An isoleucine in a helix, a hydrophobic spot among acidic side chains, marked this site on the target, a Lactuca protein with a bifunctional inhibitor/plant lipid transfer protein/seed storage helical domain.

Target sequence: MNVPYVYGIAMILFGTLLLVKTQGGITSLYCDIEKLIPCLQYGDPAVRPPSRDSECCINIREQEPCLCMFWRDPEFQEEFDTPGALRVARFCRITLPNAAICG

Starting nanobody: QVQLQESGGGLVQAGGSLRLSCAASGSIADVSSATWYRQAPGKQREWVATMLRSGATGYASSVEGRFTLSRDNAKNTVYLQMNSLKPEDTAVYYCNLKKGGQKYWGQGTQVTVSS

Structure prediction before any mutation:
């Protein structure tokens, strides 16, 4: 799934700025790092890689626009080791956050 | 070096409950994550549940709503409350803690659910 995401700027009416949605009228995303918890298991090589229909893959694809925000969170950095993250990215077909992408 | 000891397993009838304990030899206040896995004979190890340092939890779909993670930092112990047990929950349950980038494992505790 390679749908481009464009974050709407929050237009808070101060009081008039409104969130501007720019993708299909349903571009508000609830970013929730807890959705990624099922993916942490794949840091253990004894666990089979995630299937595309696993809870991990479903959730991380839904959360993909949020990954840079998570990447900046120290809890994310502490929990996601590189081998597990690479397995998830490969099998779930997502692009991992990194300094080049997230700045 | 952290040493872990699981306890609380045993034989229980379907529909029953057990509470597993994972006692650590040192402080768990700085553990970044606590995870339970299980493994039935002849099967691959299966993820059950994880709790992060923040207290955020996640559960495998097969146990969600029936199992609850908790921790008691004063006792250096993580718990897995298992309710509405099914024969399919029969396995050796293993506790895993991640601290300082290192993963620590217990020896496992057997849970057997009879029909």
């Amino acid at each position: 799934m390679n749908v481009p995401y464009v974050y709407g700027i929050a237009m808070i009416l101060f009081g008039t700025l409104l969130l501007v949605k720019t993708q299909g009228g349903i571009t508000s995303l609830y970013c929730d790092i807890e959705k990624l918890i099922p993916c942490l298991q794949y840091g253990d090589p004894a666990v089979r890689p995630p299937s595309r229909d696993s809870e991990c893959c479903i959730n991380i694809r839904e959360q993909e626009p949020c990954l840079c925000m998570f990447w900046r969170d120290p809890e994310f950095q502490e929990e996601f080791d590189t081998p597990g993250a690479l397995r998830v990215a490969r099998f779930c077909r997502i692009t991992l956050p990194n300094a080049a992408i997230c700045g | 070096q952290v040493q872990l000891q699981e306890s609380g397993g045993g034989l229980v009838q379907a529909g029953g409950s057990l509470r597993l304990s994972c006692a650590a030899s040192g402080s768990i206040a700085d553990v970044s994550s606590a995870t339970w896995y299980r493994q039935a004979p002849g099967k691959q190890r299966e993820w059950v549940a994880t709790m992060l340092r923040s207290g955020a939890t996640g559960y495998a779909s097969s146990v969600e709503g029936r199992f609850t993670l908790s921790r008691d930092n004063a006792k250096n112990t993580v718990y897995l409350q298992m309710n509405s047990l099914k024969p399919e929950d029969t396995a050796v349950y293993y506790c895993n803690l991640k601290k300082g980038g290192q993963k620590y494992w217990g020896q496992g505790t057997q849970v057997t659910v009879s029909s």

All structures and outcomes here were computed, and none was measured. Numbering is sequential along each chain, and residues are the binder's unless assigned to the target.

In the starting template, T50 and L52 of CDR2 lay against that isoleucine, target I37, and framework W47 covered target P38 and Q41. S32 and S33 of CDR1, R53 and S54 of CDR2, and K98 of CDR3 met an acidic patch formed by target E75, E78 and E79.

The L52M variant's predicted binding paralleled the template's. Methionine touched the same target residues as leucine, I37, E75 and E79, so the longer, more flexible chain apparently added nothing, and leucine stayed.

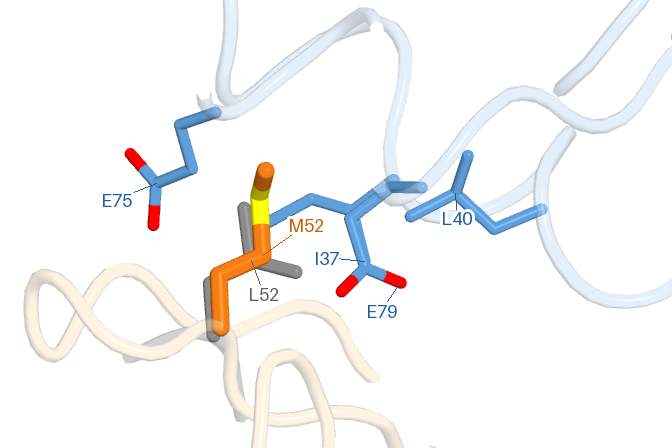
L52M beside target I37, L40, E75 and E79, with the old side chain gray, the new one orange and target residues blue. Only one of the repeated predictions is pictured each time, with dashes for its possible hydrogen bonds; some don't hold up in repeat predictions, and the text doesn't count them.

The binder bearing S33F, L52M and K98L was predicted to engage the target far less tightly than the template. S33 had hydrogen-bonded to target E79, and K98 to the backbone of target E78 and E79. Neither hydrophobic replacement could donate such bonds, a plausible cost, although the variant could not be placed reliably.

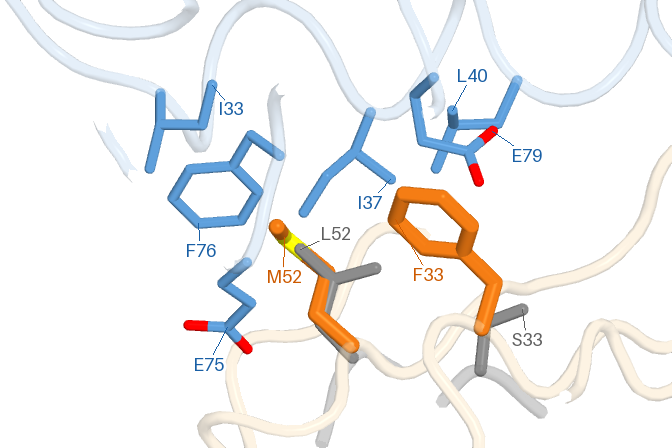
L52M and S33F with target I37, L40, F76 and E79.

The S32L, R53E and G58L variant was expected to bind much more weakly than the template. Its pose was uncertain, but leucine could not keep the hydrogen bond from S32 to target E79, and R53E reversed a charge that had paired with target E78. G58L also added bulk near target I37, so any of the three may have hurt.

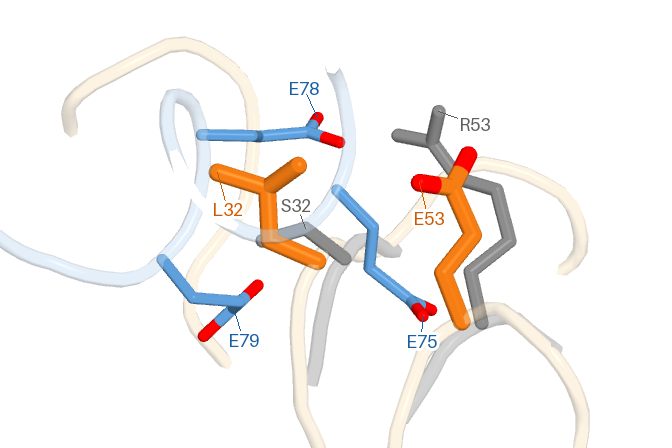
S32L and R53E, laid onto the template's pose, near target E75, E78 and E79.

With S54Y, A56L and Y59K, modelled binding fell short of the template's. Tyrosine rested against target E75 without serine's hydrogen bonds, L56 stayed on target E34, and K59 found no lasting partner. S32 and S33 also lost their bonds to target E79, and these polar losses perhaps outweighed gains that included a salt bridge from K98 to that glutamate.

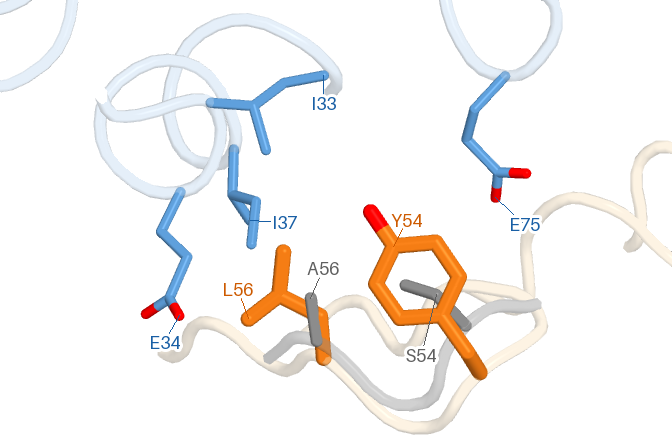
A56L and S54Y with target E34, I37 and E75.

The binder bearing S32K alone held the target less tightly than the template in the prediction. Lysine formed a salt bridge with target E78, and K98 gained one with target E79. However, the hydrogen bonds from positions 32 and 33 to target E79 disappeared, and L52 drew away from target E75 and E79, apparently a poor exchange in this setting.

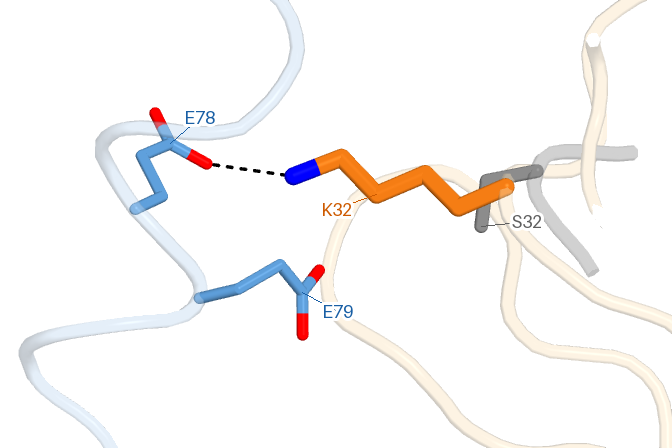
S32K beside target E78 and E79.

For S33G, R53S and S54Q, the expectation was much weaker binding than the template's. The old side chains had bonded to target E79, E78 and E75, respectively. No dependable pose emerged, but disturbing partners of all three glutamates at once probably loosened the hold on the acidic patch.

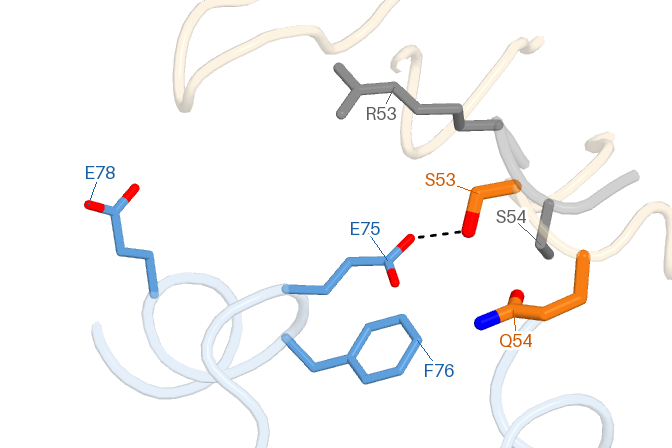
R53S and S54Q near target E75, F76 and E78.

The S32K, T50S and Y59M variant outperformed the template in computed binding, and all three edits were carried forward. K32 again paired with target E78, the smaller S50 only grazed target I37 and L40, and M59 made no stable contact. Framework Y37 now settled against target Q41 and D44, hydrogen-bonding to the glutamine's backbone. Since S32K alone had hurt, one or both companion edits mattered, perhaps because losing threonine's methyl let the framework sit closer.

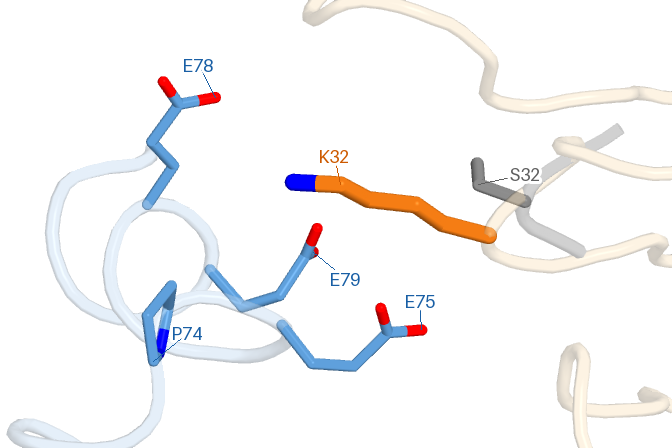
S32K with target P74, E75, E78 and E79.

The binder bearing S54P was modelled as engaging far less tightly than this new template. Neither residue at 54 held a steady target contact, but K32 lost target E78, and R53 switched from its current partner, target E75, to target E34. Proline's constrained backbone may have reshaped CDR2.

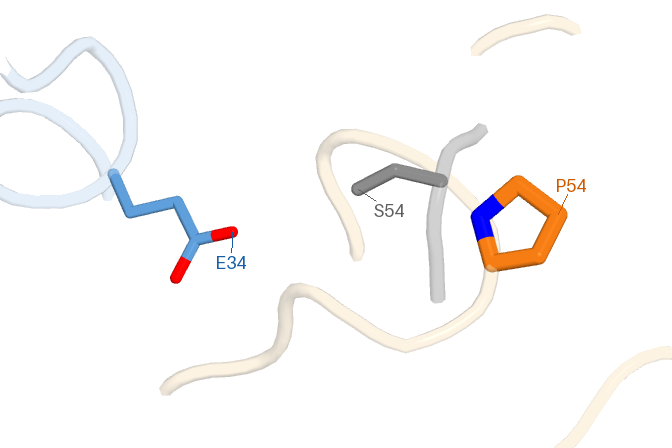
S54P near target E34.

The S50N, S54T and K103Y variant was expected to show much weaker binding than the template. It gave up the lysine that had hydrogen-bonded to the backbone of target G43, and put a larger polar group near target I37 and L40. Without a trustworthy pose, the cause remained open.

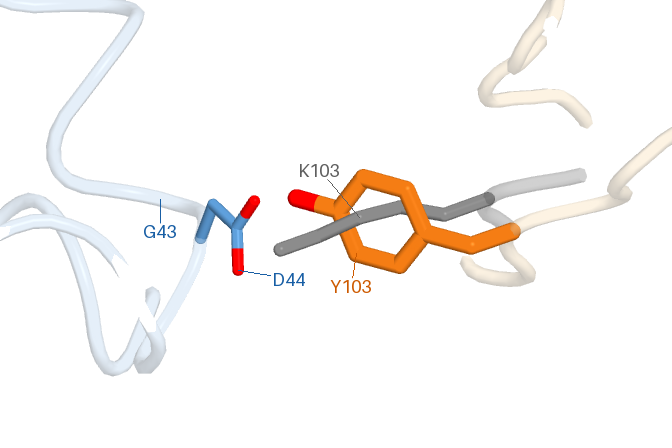
K103Y beside target G43 and D44.

The S54F variant's predicted binding fell far below the template's. Phenylalanine reached target E75, where serine had made no persistent contact. An aromatic ring is a poor partner for a carboxylate, but the contacts did not explain so large a drop.

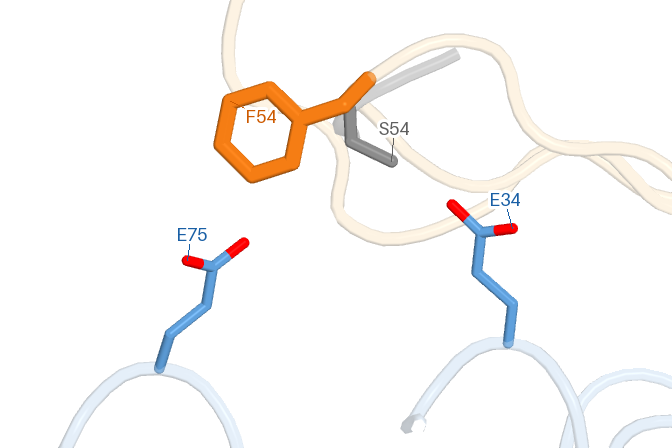
S54F with target E34 and E75.

With K32L, S33Q and K103Y, the binder was computed to engage less tightly than the template. Q33 gained packing against target L40 and a hydrogen bond to target E79. Against that, L32 lost the salt bridge to target E78, while Y103 and Y37 lacked the earlier bonds to the backbone of target G43 and Q41. Those polar anchors seemed worth more than the gains.

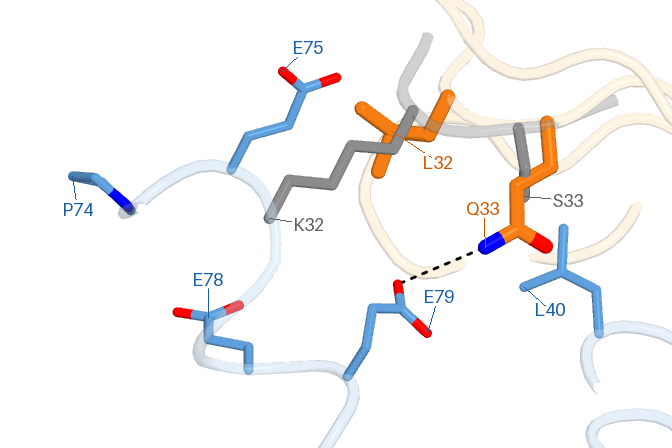
K32L and S33Q near target L40, E75, E78 and E79.

The L52I variant was expected to bind much more strongly than the template, and it replaced it. Isoleucine lay against target I37 just as leucine had, and K32 gained a hydrogen bond to the backbone of target E75. The contacts changed little for so large an effect. Branching nearer the backbone may have made a firmer fit and helped seat the neighbouring loop.

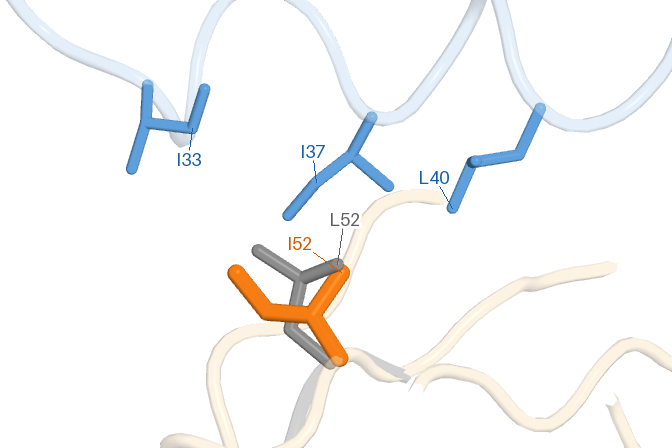
L52I beside target I33, I37 and L40.

The K32G, S33D and R53H variant greatly underperformed the updated template in modelled binding. Glycine lost lysine's bonds to target E75 and E78, and histidine touched target E75 and F76 without arginine's salt bridge. D33 brought a negative charge close to target E79. Together they probably spoiled the charge match with the acidic patch.

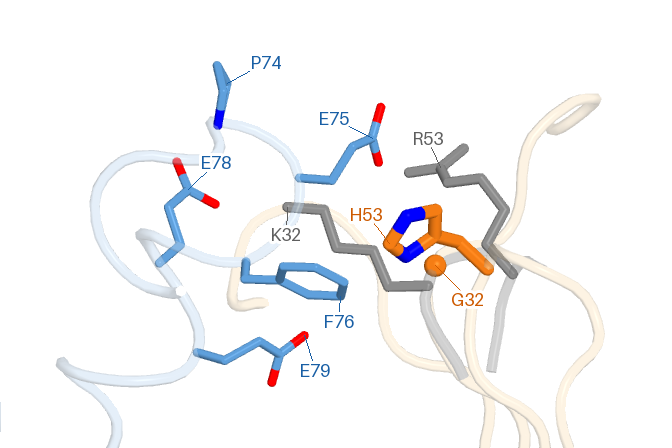
R53H and K32G with target E75, F76, E78 and E79.

The binder bearing S50H, K98R and K103Y was predicted to hold far less tightly than the template. In the template, S50 rested on target L40, K98 paired with target E79, and K103 bonded to target G43. Bulkier groups may have fitted these places badly, even with the charge at 98 conserved, but the pose was too uncertain to tell.

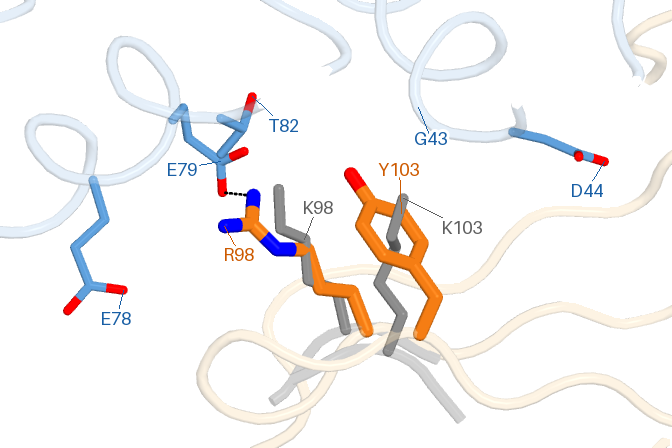
K98R and K103Y near target G43, D44, E78 and E79.

For S33T, A56D and G58R, much weaker binding than the template's was expected. A56 had sat against target E34, so aspartate there plausibly met repulsion, while arginine at 58 demanded room near target I37. No reliable placement was available to check either idea.

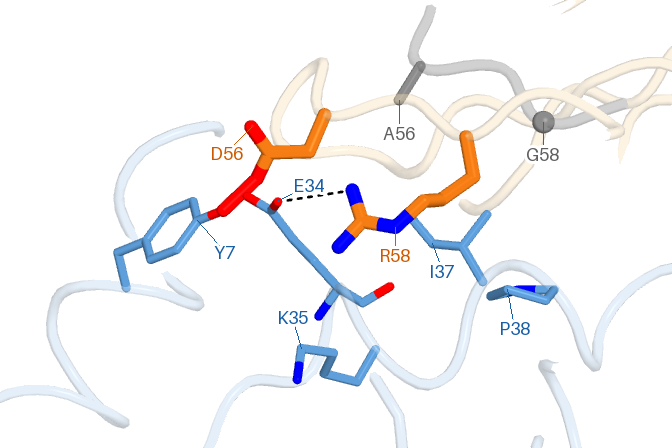
G58R and A56D with target E34, K35, I37 and P38.

The I52M variant's computed binding lagged far behind the template's. Methionine kept contact with target I37 and even reached target F76. This agreed with its earlier tie with leucine, and suggested that isoleucine's shape counted for more than reach.

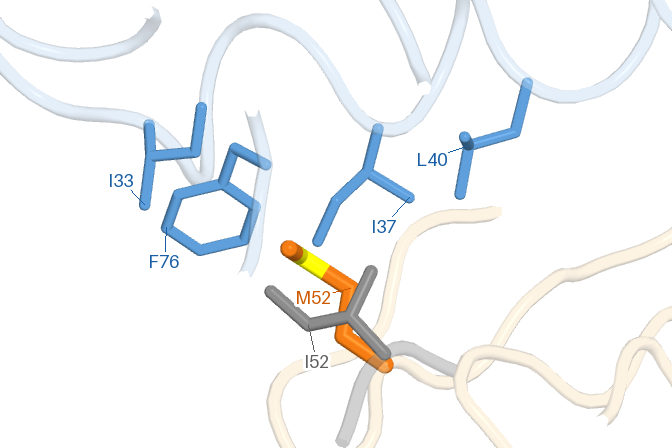
I52M beside target I33, I37, L40 and F76.

The binder bearing A56V, T57S and K103I engaged much less tightly than the template in the prediction. Valine touched target I37 as well as E34, while S57 merely brushed them. The backbone of target G43 lost its bond from position 103, and that of target E75 its bond from K32, losses that the added packing apparently could not repay.

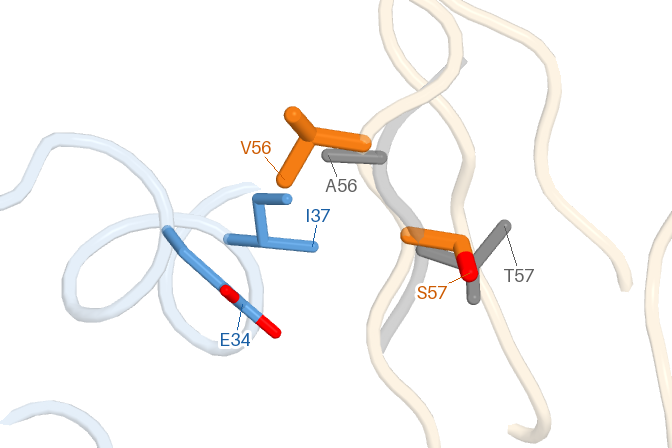
A56V and T57S near target E34 and I37.

The I52V variant was expected to bind more weakly than the template. Valine still met target I37, and new bonds linked K32 to target E79 and S54 to target E34. It kept isoleucine's branching but was a carbon shorter, which may explain why it lost ground, though less than methionine had.

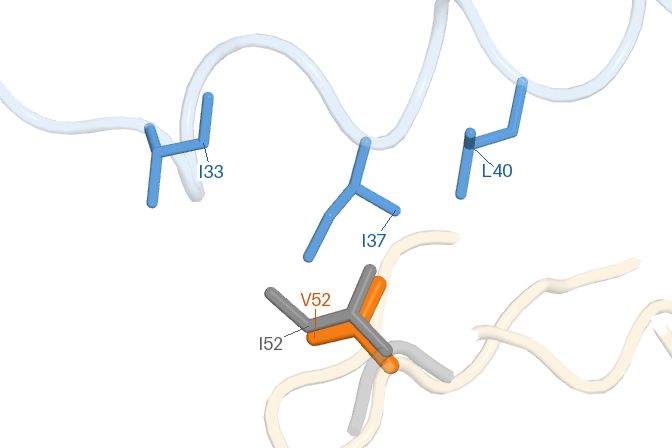
I52V with target I33, I37 and L40.

The S50T variant underperformed the template in predicted binding. Serine had lain against target L40, whereas the restored threonine leaned on target I37. This reversal isolated a benefit of serine, possibly because the extra methyl intruded where I52 also met the target.

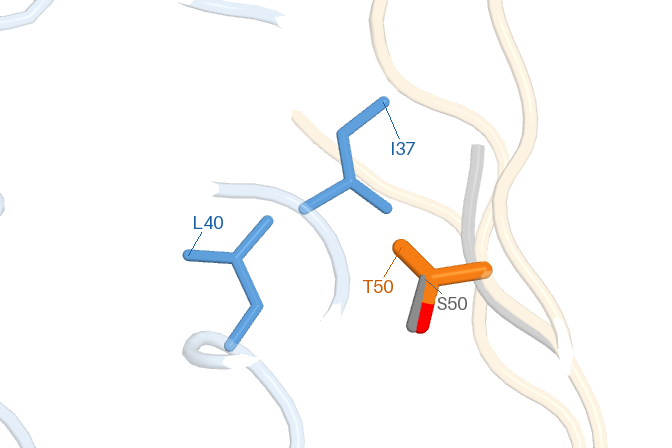
S50T beside target I37 and L40.

The best design overall carried S32K, T50S, L52I and Y59M. Its interface was modelled with confidence, and its predicted binding was far better than the starting nanobody's.

Final sequence: QVQLQESGGGLVQAGGSLRLSCAASGSIADVKSATWYRQAPGKQREWVASMIRSGATGMASSVEGRFTLSRDNAKNTVYLQMNSLKPEDTAVYYCNLKKGGQKYWGQGTQVTVSS

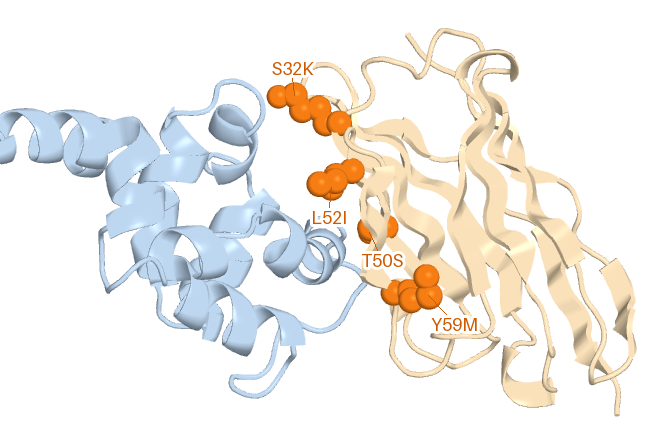
The whole final complex, with the target pale blue, the binder pale orange and the side chains changed by S32K, T50S, L52I and Y59M as orange spheres.

The predictions favored a closely sized fit over target I37 and L40, with isoleucine at 52 ahead of leucine, methionine or valine, and serine at 50 ahead of threonine. Beside this they favored positive side chains, K32, R53 and K98, facing target E78, E75 and E79, although K32 succeeded only in company. Framework Y37 and W47 supplied aromatic packing around target Q41, R45 paired with target D44, and K103 bonded to the backbone of target G43. The framework positions were never varied, and 53, 59, 98 and 103 never alone, so their individual worth remained uncertain. The predictions went against proline or phenylalanine at 54, and against combinations that enlarged A56, removed the lysine anchors or put acidic side chains next to the target's glutamates.